# Fitting a minibinder to an FtsQ/DivIB protein

The starting design is a 65-residue minibinder that lays one strand alongside a strand of its target and rests its second helix on the neighbouring helical surface. The target is a cell division protein with an FtsQ/DivIB C-terminal domain, from unclassified Desulfuromonadales. Nothing here is measured in a lab: the structures and the effect of every mutation are computer predictions.

Target: MLDAGDRLDYPLISGIDRQLLLDQPEQARELLLGALGLLSELAQRRVFGLDQVSELRVTPQEGITLYTYRGGVPVRFGQNGYRTKLDRLERIYRELQPRLAAIDYIDLNVVERVIVKLESHRNRGRG

Starting design: MSKKKSKDIVLYIPDPDGDGFITSDEEEFKKYVKENVKDEKLQKEFLEIFKKLIKKGIPKVQLLN

This is the structural model for those sequences.
């Protein structure tokens, strides 16, 4: 079964629950501002832009995790530096895009590199 | 004319005690924030952030050129 969709879907924003809004609304505000910041960068990108994104999950502990539209691959952005992290991702994304189904995660929340974890690393064998 | 609705960005706020809240609509979000955030200043700030979020989802073809 393939995506049936019109391609006008834009990201789902998640990660903030009602409890956070009740207890720490200023922290929830900051998380939404972070999401706005990353979306602003994505809106300016052609290689890895808004059309590549299914979900932005924003939490106090992890910051932003982006899930790709194809393959549902988590991409860890952390709390800041979105422009630089997107620059690094875009340098290799054209090579990654056809192989997203084989990627377990991409971690951009590291200094000056991109970590790509392949799905078969934790494969439970061929059983 | 290609005027589209504001459903381009969807915000999901789960609620462990209920069904949760999903919206892409400014007025729905405003009502939800009014019910769940006590501080009126923060309510306004949340609304302003949401307004900007839905603009980012809409104007991907918005260029002055």
């Amino acid at each position: 079964m393939l995506d049936a969709g019109d391609r006008l879907d834009y990201p789902l924003i998640s990660g903030i629950d009602r409890q956070l809004l009740l207890d720490q609304p200023e922290q929830a505000r900051e998380l939404l501002l972070g999401a706005l910041g990353l979306l602003s960068e994505l809106a300016q990108r052609r290689v890895f832009g808004l059309d590549q994104v299914s979900e932005l999950r924003v939490t106090p502990q992890e910051g932003i995790t982006l899930y790709t539209y194809r393959g549902g691959v988590p991409v860890r952005f952390g709390q800041n530096g979105y422009r630089t992290k997107l620059d690094r991702l875009e340098r290799i994304y054209r090579e990654l895009q056809p192989r997203l189904a084989a990627i377990d995660y991409i971690d951009l929340n590291v200094v000056e590199r991109v970590i790509v974890k392949l799905e078969s690393h934790r494969n439970r064998g061929r059983g | 004319m290609s005027k589209k609705k504001s459903k381009d960005i969807v915000l999901y706020i789960p609620d462990p005690d209920g069904d949760g809240f999903i919206t892409s609509d400014e007025e729905e979000f405003k009502k939800y924030v009014k019910e769940n955030v006590k501080d009126e200043k923060l309510q306004k700030e949340f609304l302003e952030i949401f307004k900007k979020l839905i603009k980012k989802g809409i104007p991907k073809v918005q260029l002055l050129n």

Binder V10 and Y12 pair with the target through backbone hydrogen bonds. Binder P14, D15 and N36 surround target R18, while binder F46, I49 and L53 cover a largely hydrophobic stretch that includes target L32 and L36. Every mutation below is in the binder, and each round starts from the best design so far.

## The strand and the second helix

What does L11Y/I49Q do? Binder L11 rests on target I13, and I49 on target R29, L32 and L33. The pair is predicted to weaken binding and is dropped. No reliable pose emerges. Both mutations bring polar groups to a greasy surface, a plausible cost, but their effects cannot be separated.

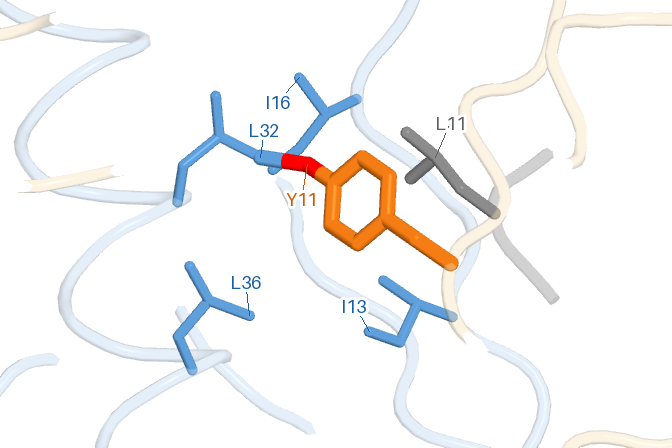
L11Y is shown with the old side chain in gray, the new one in orange, and target I13, I16, L32 and L36 in blue. These views use one predicted model apiece and draw its polar contacts as dashes; the discussion ignores those that don't recur across predictions.

How does L53M fare, replacing a leucine that touches target I13 and L36? It is predicted to strengthen binding and is carried forward. M53 leaves target I13 and meets L32, A35, L36 and L39, while binder I49 gains target L36. The longer, flexible side chain probably fits more closely along the target helix.

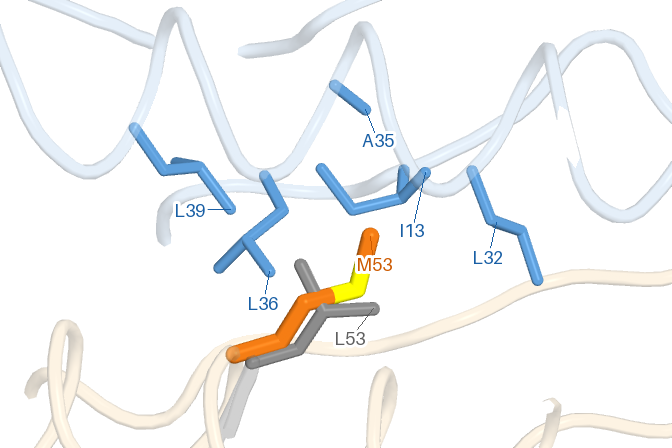
L53M appears with target I13, L32, A35, L36 and L39.

What follows from E45L/K56L? Binder E45 forms a salt bridge with target R29, and K56 lies against target S40. Binding is predicted to weaken sharply, so neither mutation stays. The binder can no longer be placed with confidence. Leucine cannot balance an arginine's charge, which makes the lost bridge a suspect, though K56L may also contribute.

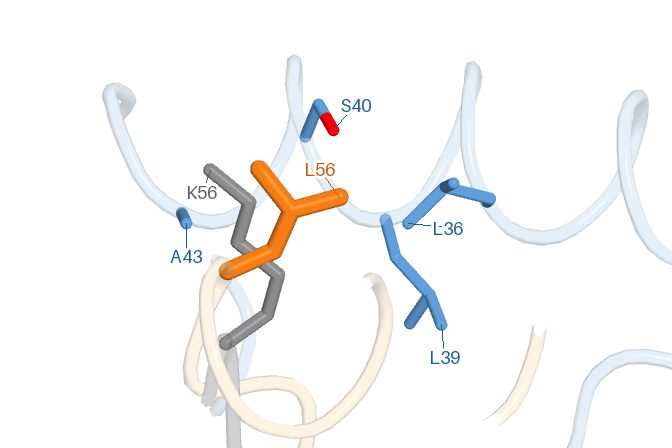
K56L is laid onto the earlier pose beside target L36, L39, S40 and A43.

## The first helix and its adjoining loop

What happens with V37P, at a loop valine that touches target L21? This mutation is predicted to weaken binding greatly and is set aside. Its pose is uncertain. Proline restricts the backbone and lacks an amide hydrogen, so it may distort the link between the binder's helices.

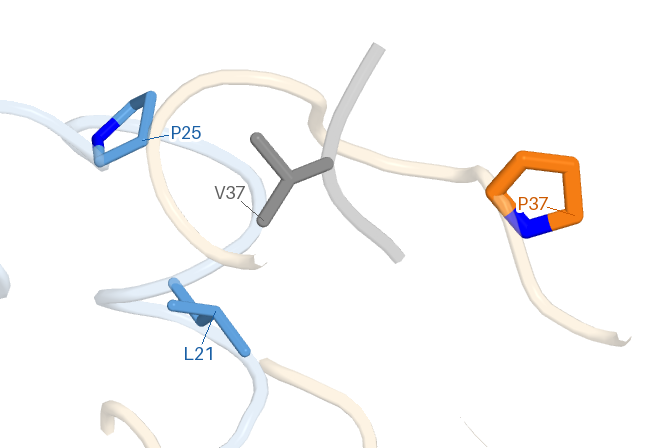
V37P is laid onto the earlier pose near target L21 and P25.

How does the design respond to N36W, where the asparagine hydrogen-bonds to target R18? The prediction is much weaker binding, and N36 stays. There is no dependable pose to inspect, but a bulky tryptophan is unlikely to reproduce the small amide's hydrogen bond.

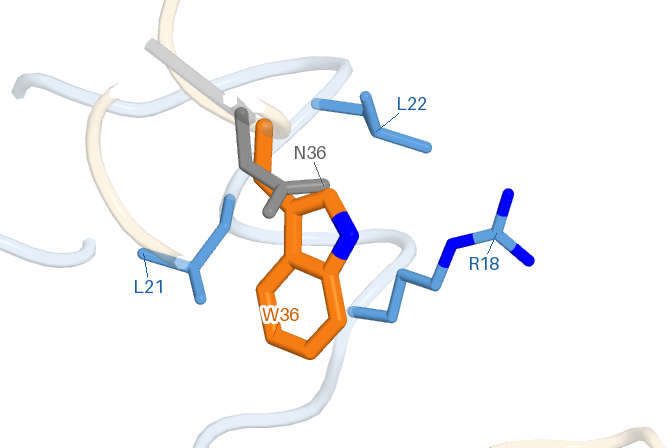
N36W is drawn with target R18, L21 and L22.

## Around target I13

What does L11F do, replacing the leucine that lies on target I13? It is predicted to weaken binding and is not kept. F11 still touches target I13 and also reaches L32, so the contacts alone do not explain the loss. The rigid ring may fit this space less comfortably than leucine.

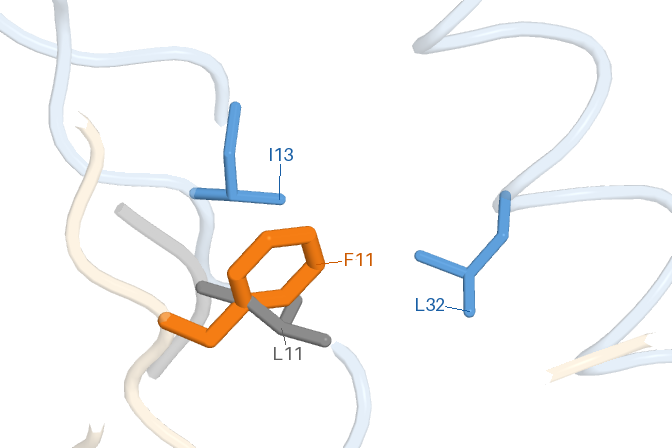
L11F is shown beside target I13 and L32.

What about V10I? Binder V10 makes backbone hydrogen bonds with target P11 and I13 and leans on target L12. Predicted binding is essentially unchanged, and valine remains. Isoleucine keeps those interactions and adds target Y10. The backbone pairing probably matters most here, and both beta-branched residues suit a strand.

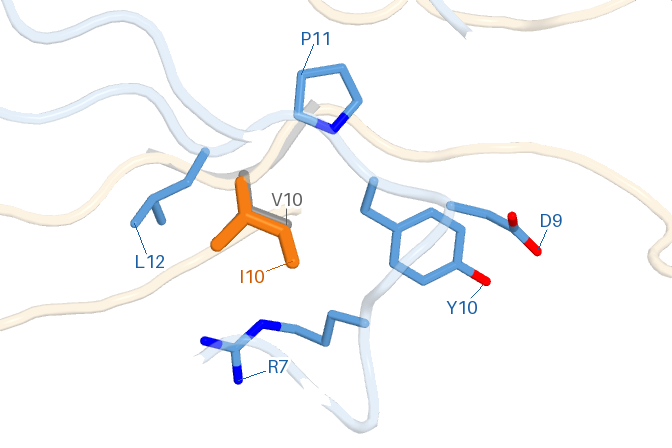
V10I appears with target Y10, P11 and L12.

How does K4S/M53I compare? Binder K4 only grazes target D9, while M53 lies against target L32, A35, L36 and L39. The pair is predicted to strengthen binding, and both mutations enter the best design so far. S4 has no lasting target contact. I53 trades target A35 for I13 and so spans the target's strand and helix. That is a plausible source of the gain, although K4S is not tested separately.

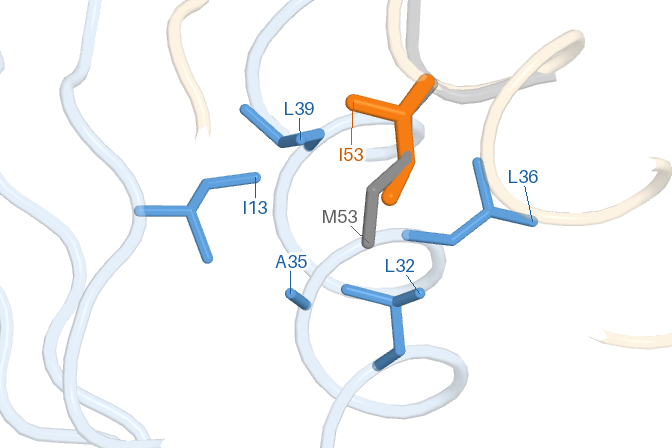
M53I is drawn among target I13, L32, A35, L36 and L39.

What comes of L11G, which removes the side chain resting on target I13? It is predicted to weaken binding severely and is discarded. No trustworthy pose results. Glycine probably leaves a cavity and loosens the strand. Taken with the aromatic replacements, this suggests that binder position 11 prefers a medium-sized aliphatic side chain.

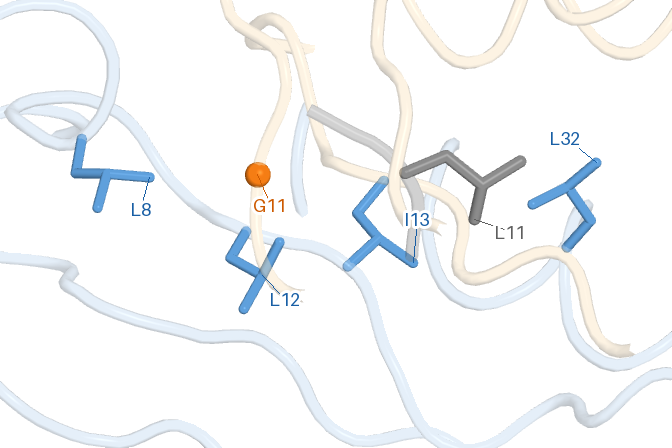
L11G is laid onto the earlier pose with target L8, L12, I13 and L32.

## The helical face and the strand beside it

What is the effect of N36S/F46L? Binder N36 hydrogen-bonds to target R18, and F46 nestles among target L21, P25, A28, R29 and L32. Together the mutations are predicted to weaken binding greatly, and both are dropped. S36 merely brushes target R18, L21 and L22, and L46 retains only target R29, although binder V37 gains target P25. Both smaller side chains appear to fall short of their former partners, and either loss could matter.

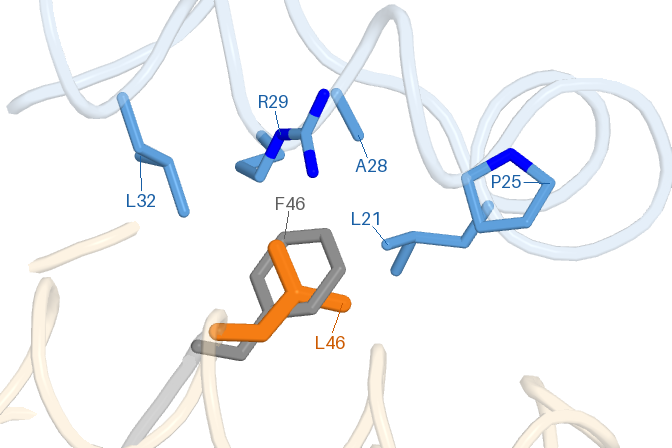
F46L is shown with target L21, P25, A28, R29 and L32.

How does P14L/K56E turn out? Binder P14 touches target D17 and makes a backbone hydrogen bond with target R18, while K56 meets target S40. Much weaker binding is predicted, so the pair is left behind. Without a reliable pose the cause is open: leucine may relax a loop that proline holds in shape, or the charge reversal may be unfavorable.

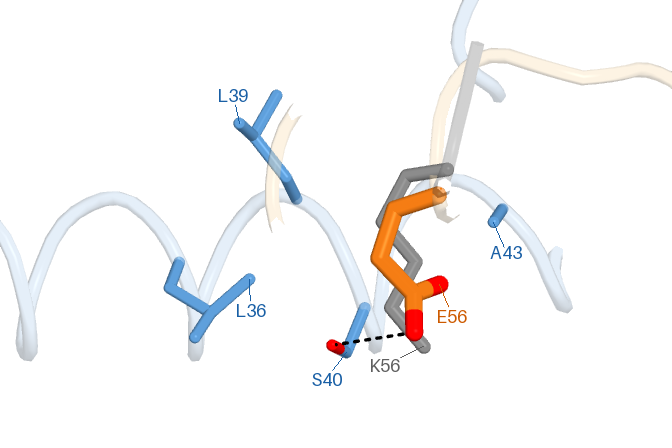
K56E appears beside target L36, L39, S40 and A43.

What does V10I/F46N bring? Binder V10 pairs with the backbone of target P11 and I13, and F46 fills the patch between target L21 and L32. The combination is predicted to weaken binding sharply and is rejected. Its placement is unresolved. Since V10I alone makes little difference in an earlier round, F46N is the likely cause, as a small polar amide is a poor substitute for a hydrophobic ring.

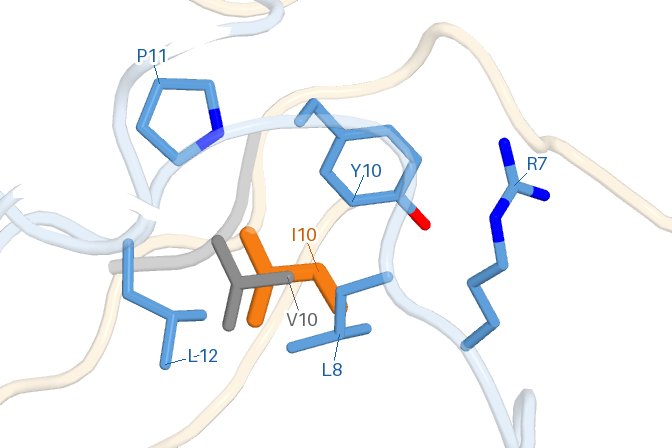
V10I is drawn with target R7, L8, Y10, P11 and L12.

## The ends of the second helix

What happens with P59E/K60F, at two binder residues that have no consistent contact with the target? The pair is predicted to strengthen binding greatly and is carried forward. F60 settles against target A43, G49, L50 and D51, while E59 just skims target A43. Binder K7 also gains contacts with target P11 and L50 and a hydrogen bond to the backbone of target D9. The ring probably adds an anchor, and removing proline may steady the helix, but neither mutation can be credited alone.

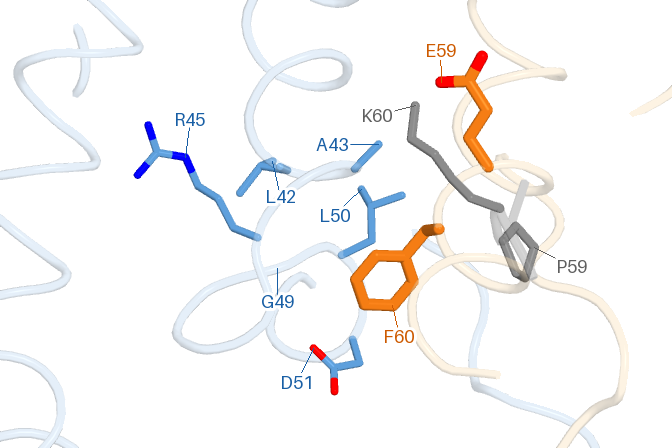
K60F and P59E are shown near target A43, G49, L50 and D51, with the old binder laid onto the new pose.

How does S4Q/G57F fare? Binder S4 has no regular partner, and G57 lightly touches target L50. Binding is predicted to weaken greatly, and the best design so far stands. Q4 stays unengaged. F57 reaches target Y10, P11, L39 and L50, but binder K7 loses its hydrogen bond to target D9 and its hold on P11 and L50. The ring seems to displace K7, so its new contacts come at a price.

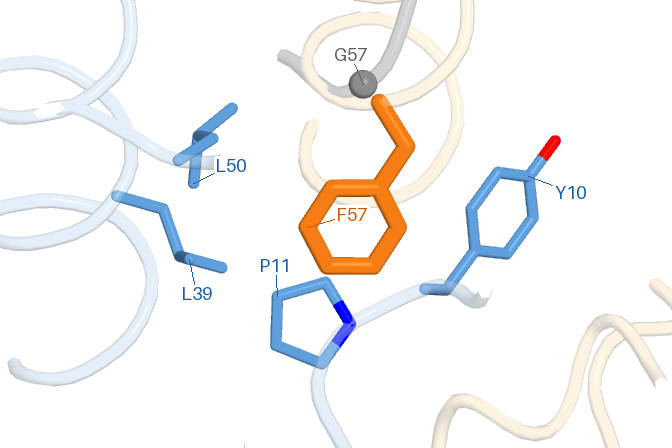
G57F appears with target Y10, P11, L39 and L50.

What results from I13V/L42F? Binder I13 lies on target D17 and R18, and binder L42 on target P25, E26 and R29. The mutations are predicted to weaken binding severely and are not retained. No clear pose emerges. Valine may lose packing or phenylalanine may crowd the target helix, and this round cannot distinguish the two.

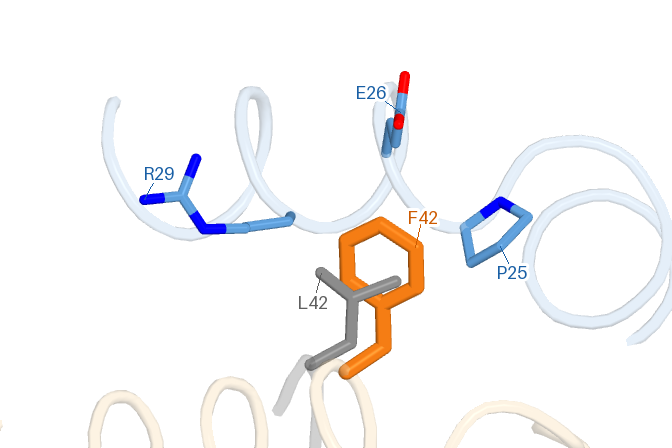
L42F is drawn beside target P25, E26 and R29.

What does F46W/L63F do? Binder F46 sits among target L21, P25, A28, R29 and L32. Binder L63 now touches target Q44, R45 and R46, with a backbone hydrogen bond to R46. The prediction is far weaker binding, so both mutations are dropped. The pose is again uncertain. Either larger side chain could overfill its site.

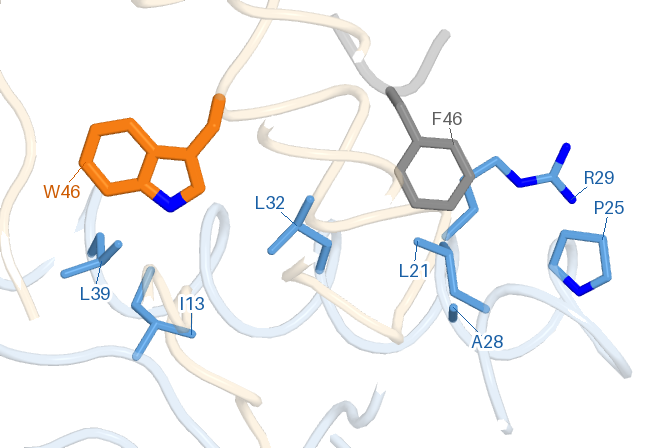
F46W is laid onto the earlier pose with target L21, P25, A28, R29 and L32.

## The whole interface

The best design overall carries K4S/L53I/P59E/K60F, with position 53 reached by way of methionine. It is predicted to bind far more strongly than the starting design.

Final design: MSKSKSKDIVLYIPDPDGDGFITSDEEEFKKYVKENVKDEKLQKEFLEIFKKIIKKGIEFVQLLN

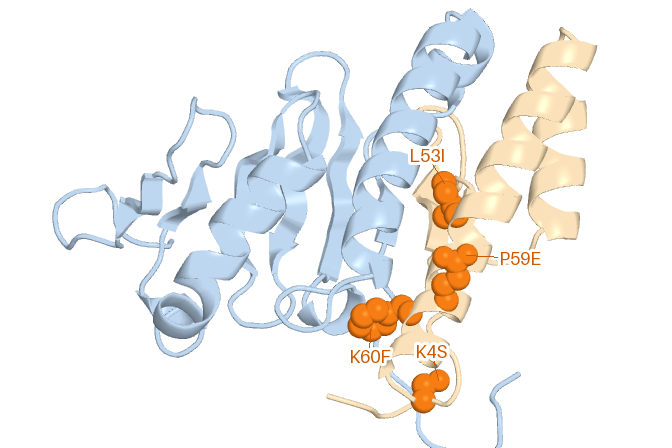
The final complex has the target in pale blue, the binder in pale orange and the side chains that differ from the start as orange spheres.

The predictions favor a binder strand that pairs with target P11 and I13, with valine or isoleucine at position 10 and leucine at 11. Along the second helix they favor phenylalanine at 46, aliphatic side chains at 42, 49 and 53, and E59 together with F60, whose ring reaches the patch around target L50. The best design also keeps polar partners for the target's arginines: binder D15 and N36 for R18, and E45 for R29.

The predictions argue against glycine or aromatic rings at binder position 11, tryptophan at 36, proline at 37 and, probably, bulk at 57, where K7 needs room. Every replacement of binder F46 or K56 also fares poorly, though always alongside another mutation. Added contacts alone are no guarantee of predicted gain: this target appears to reward side chains that fit their sites without disturbing their neighbours.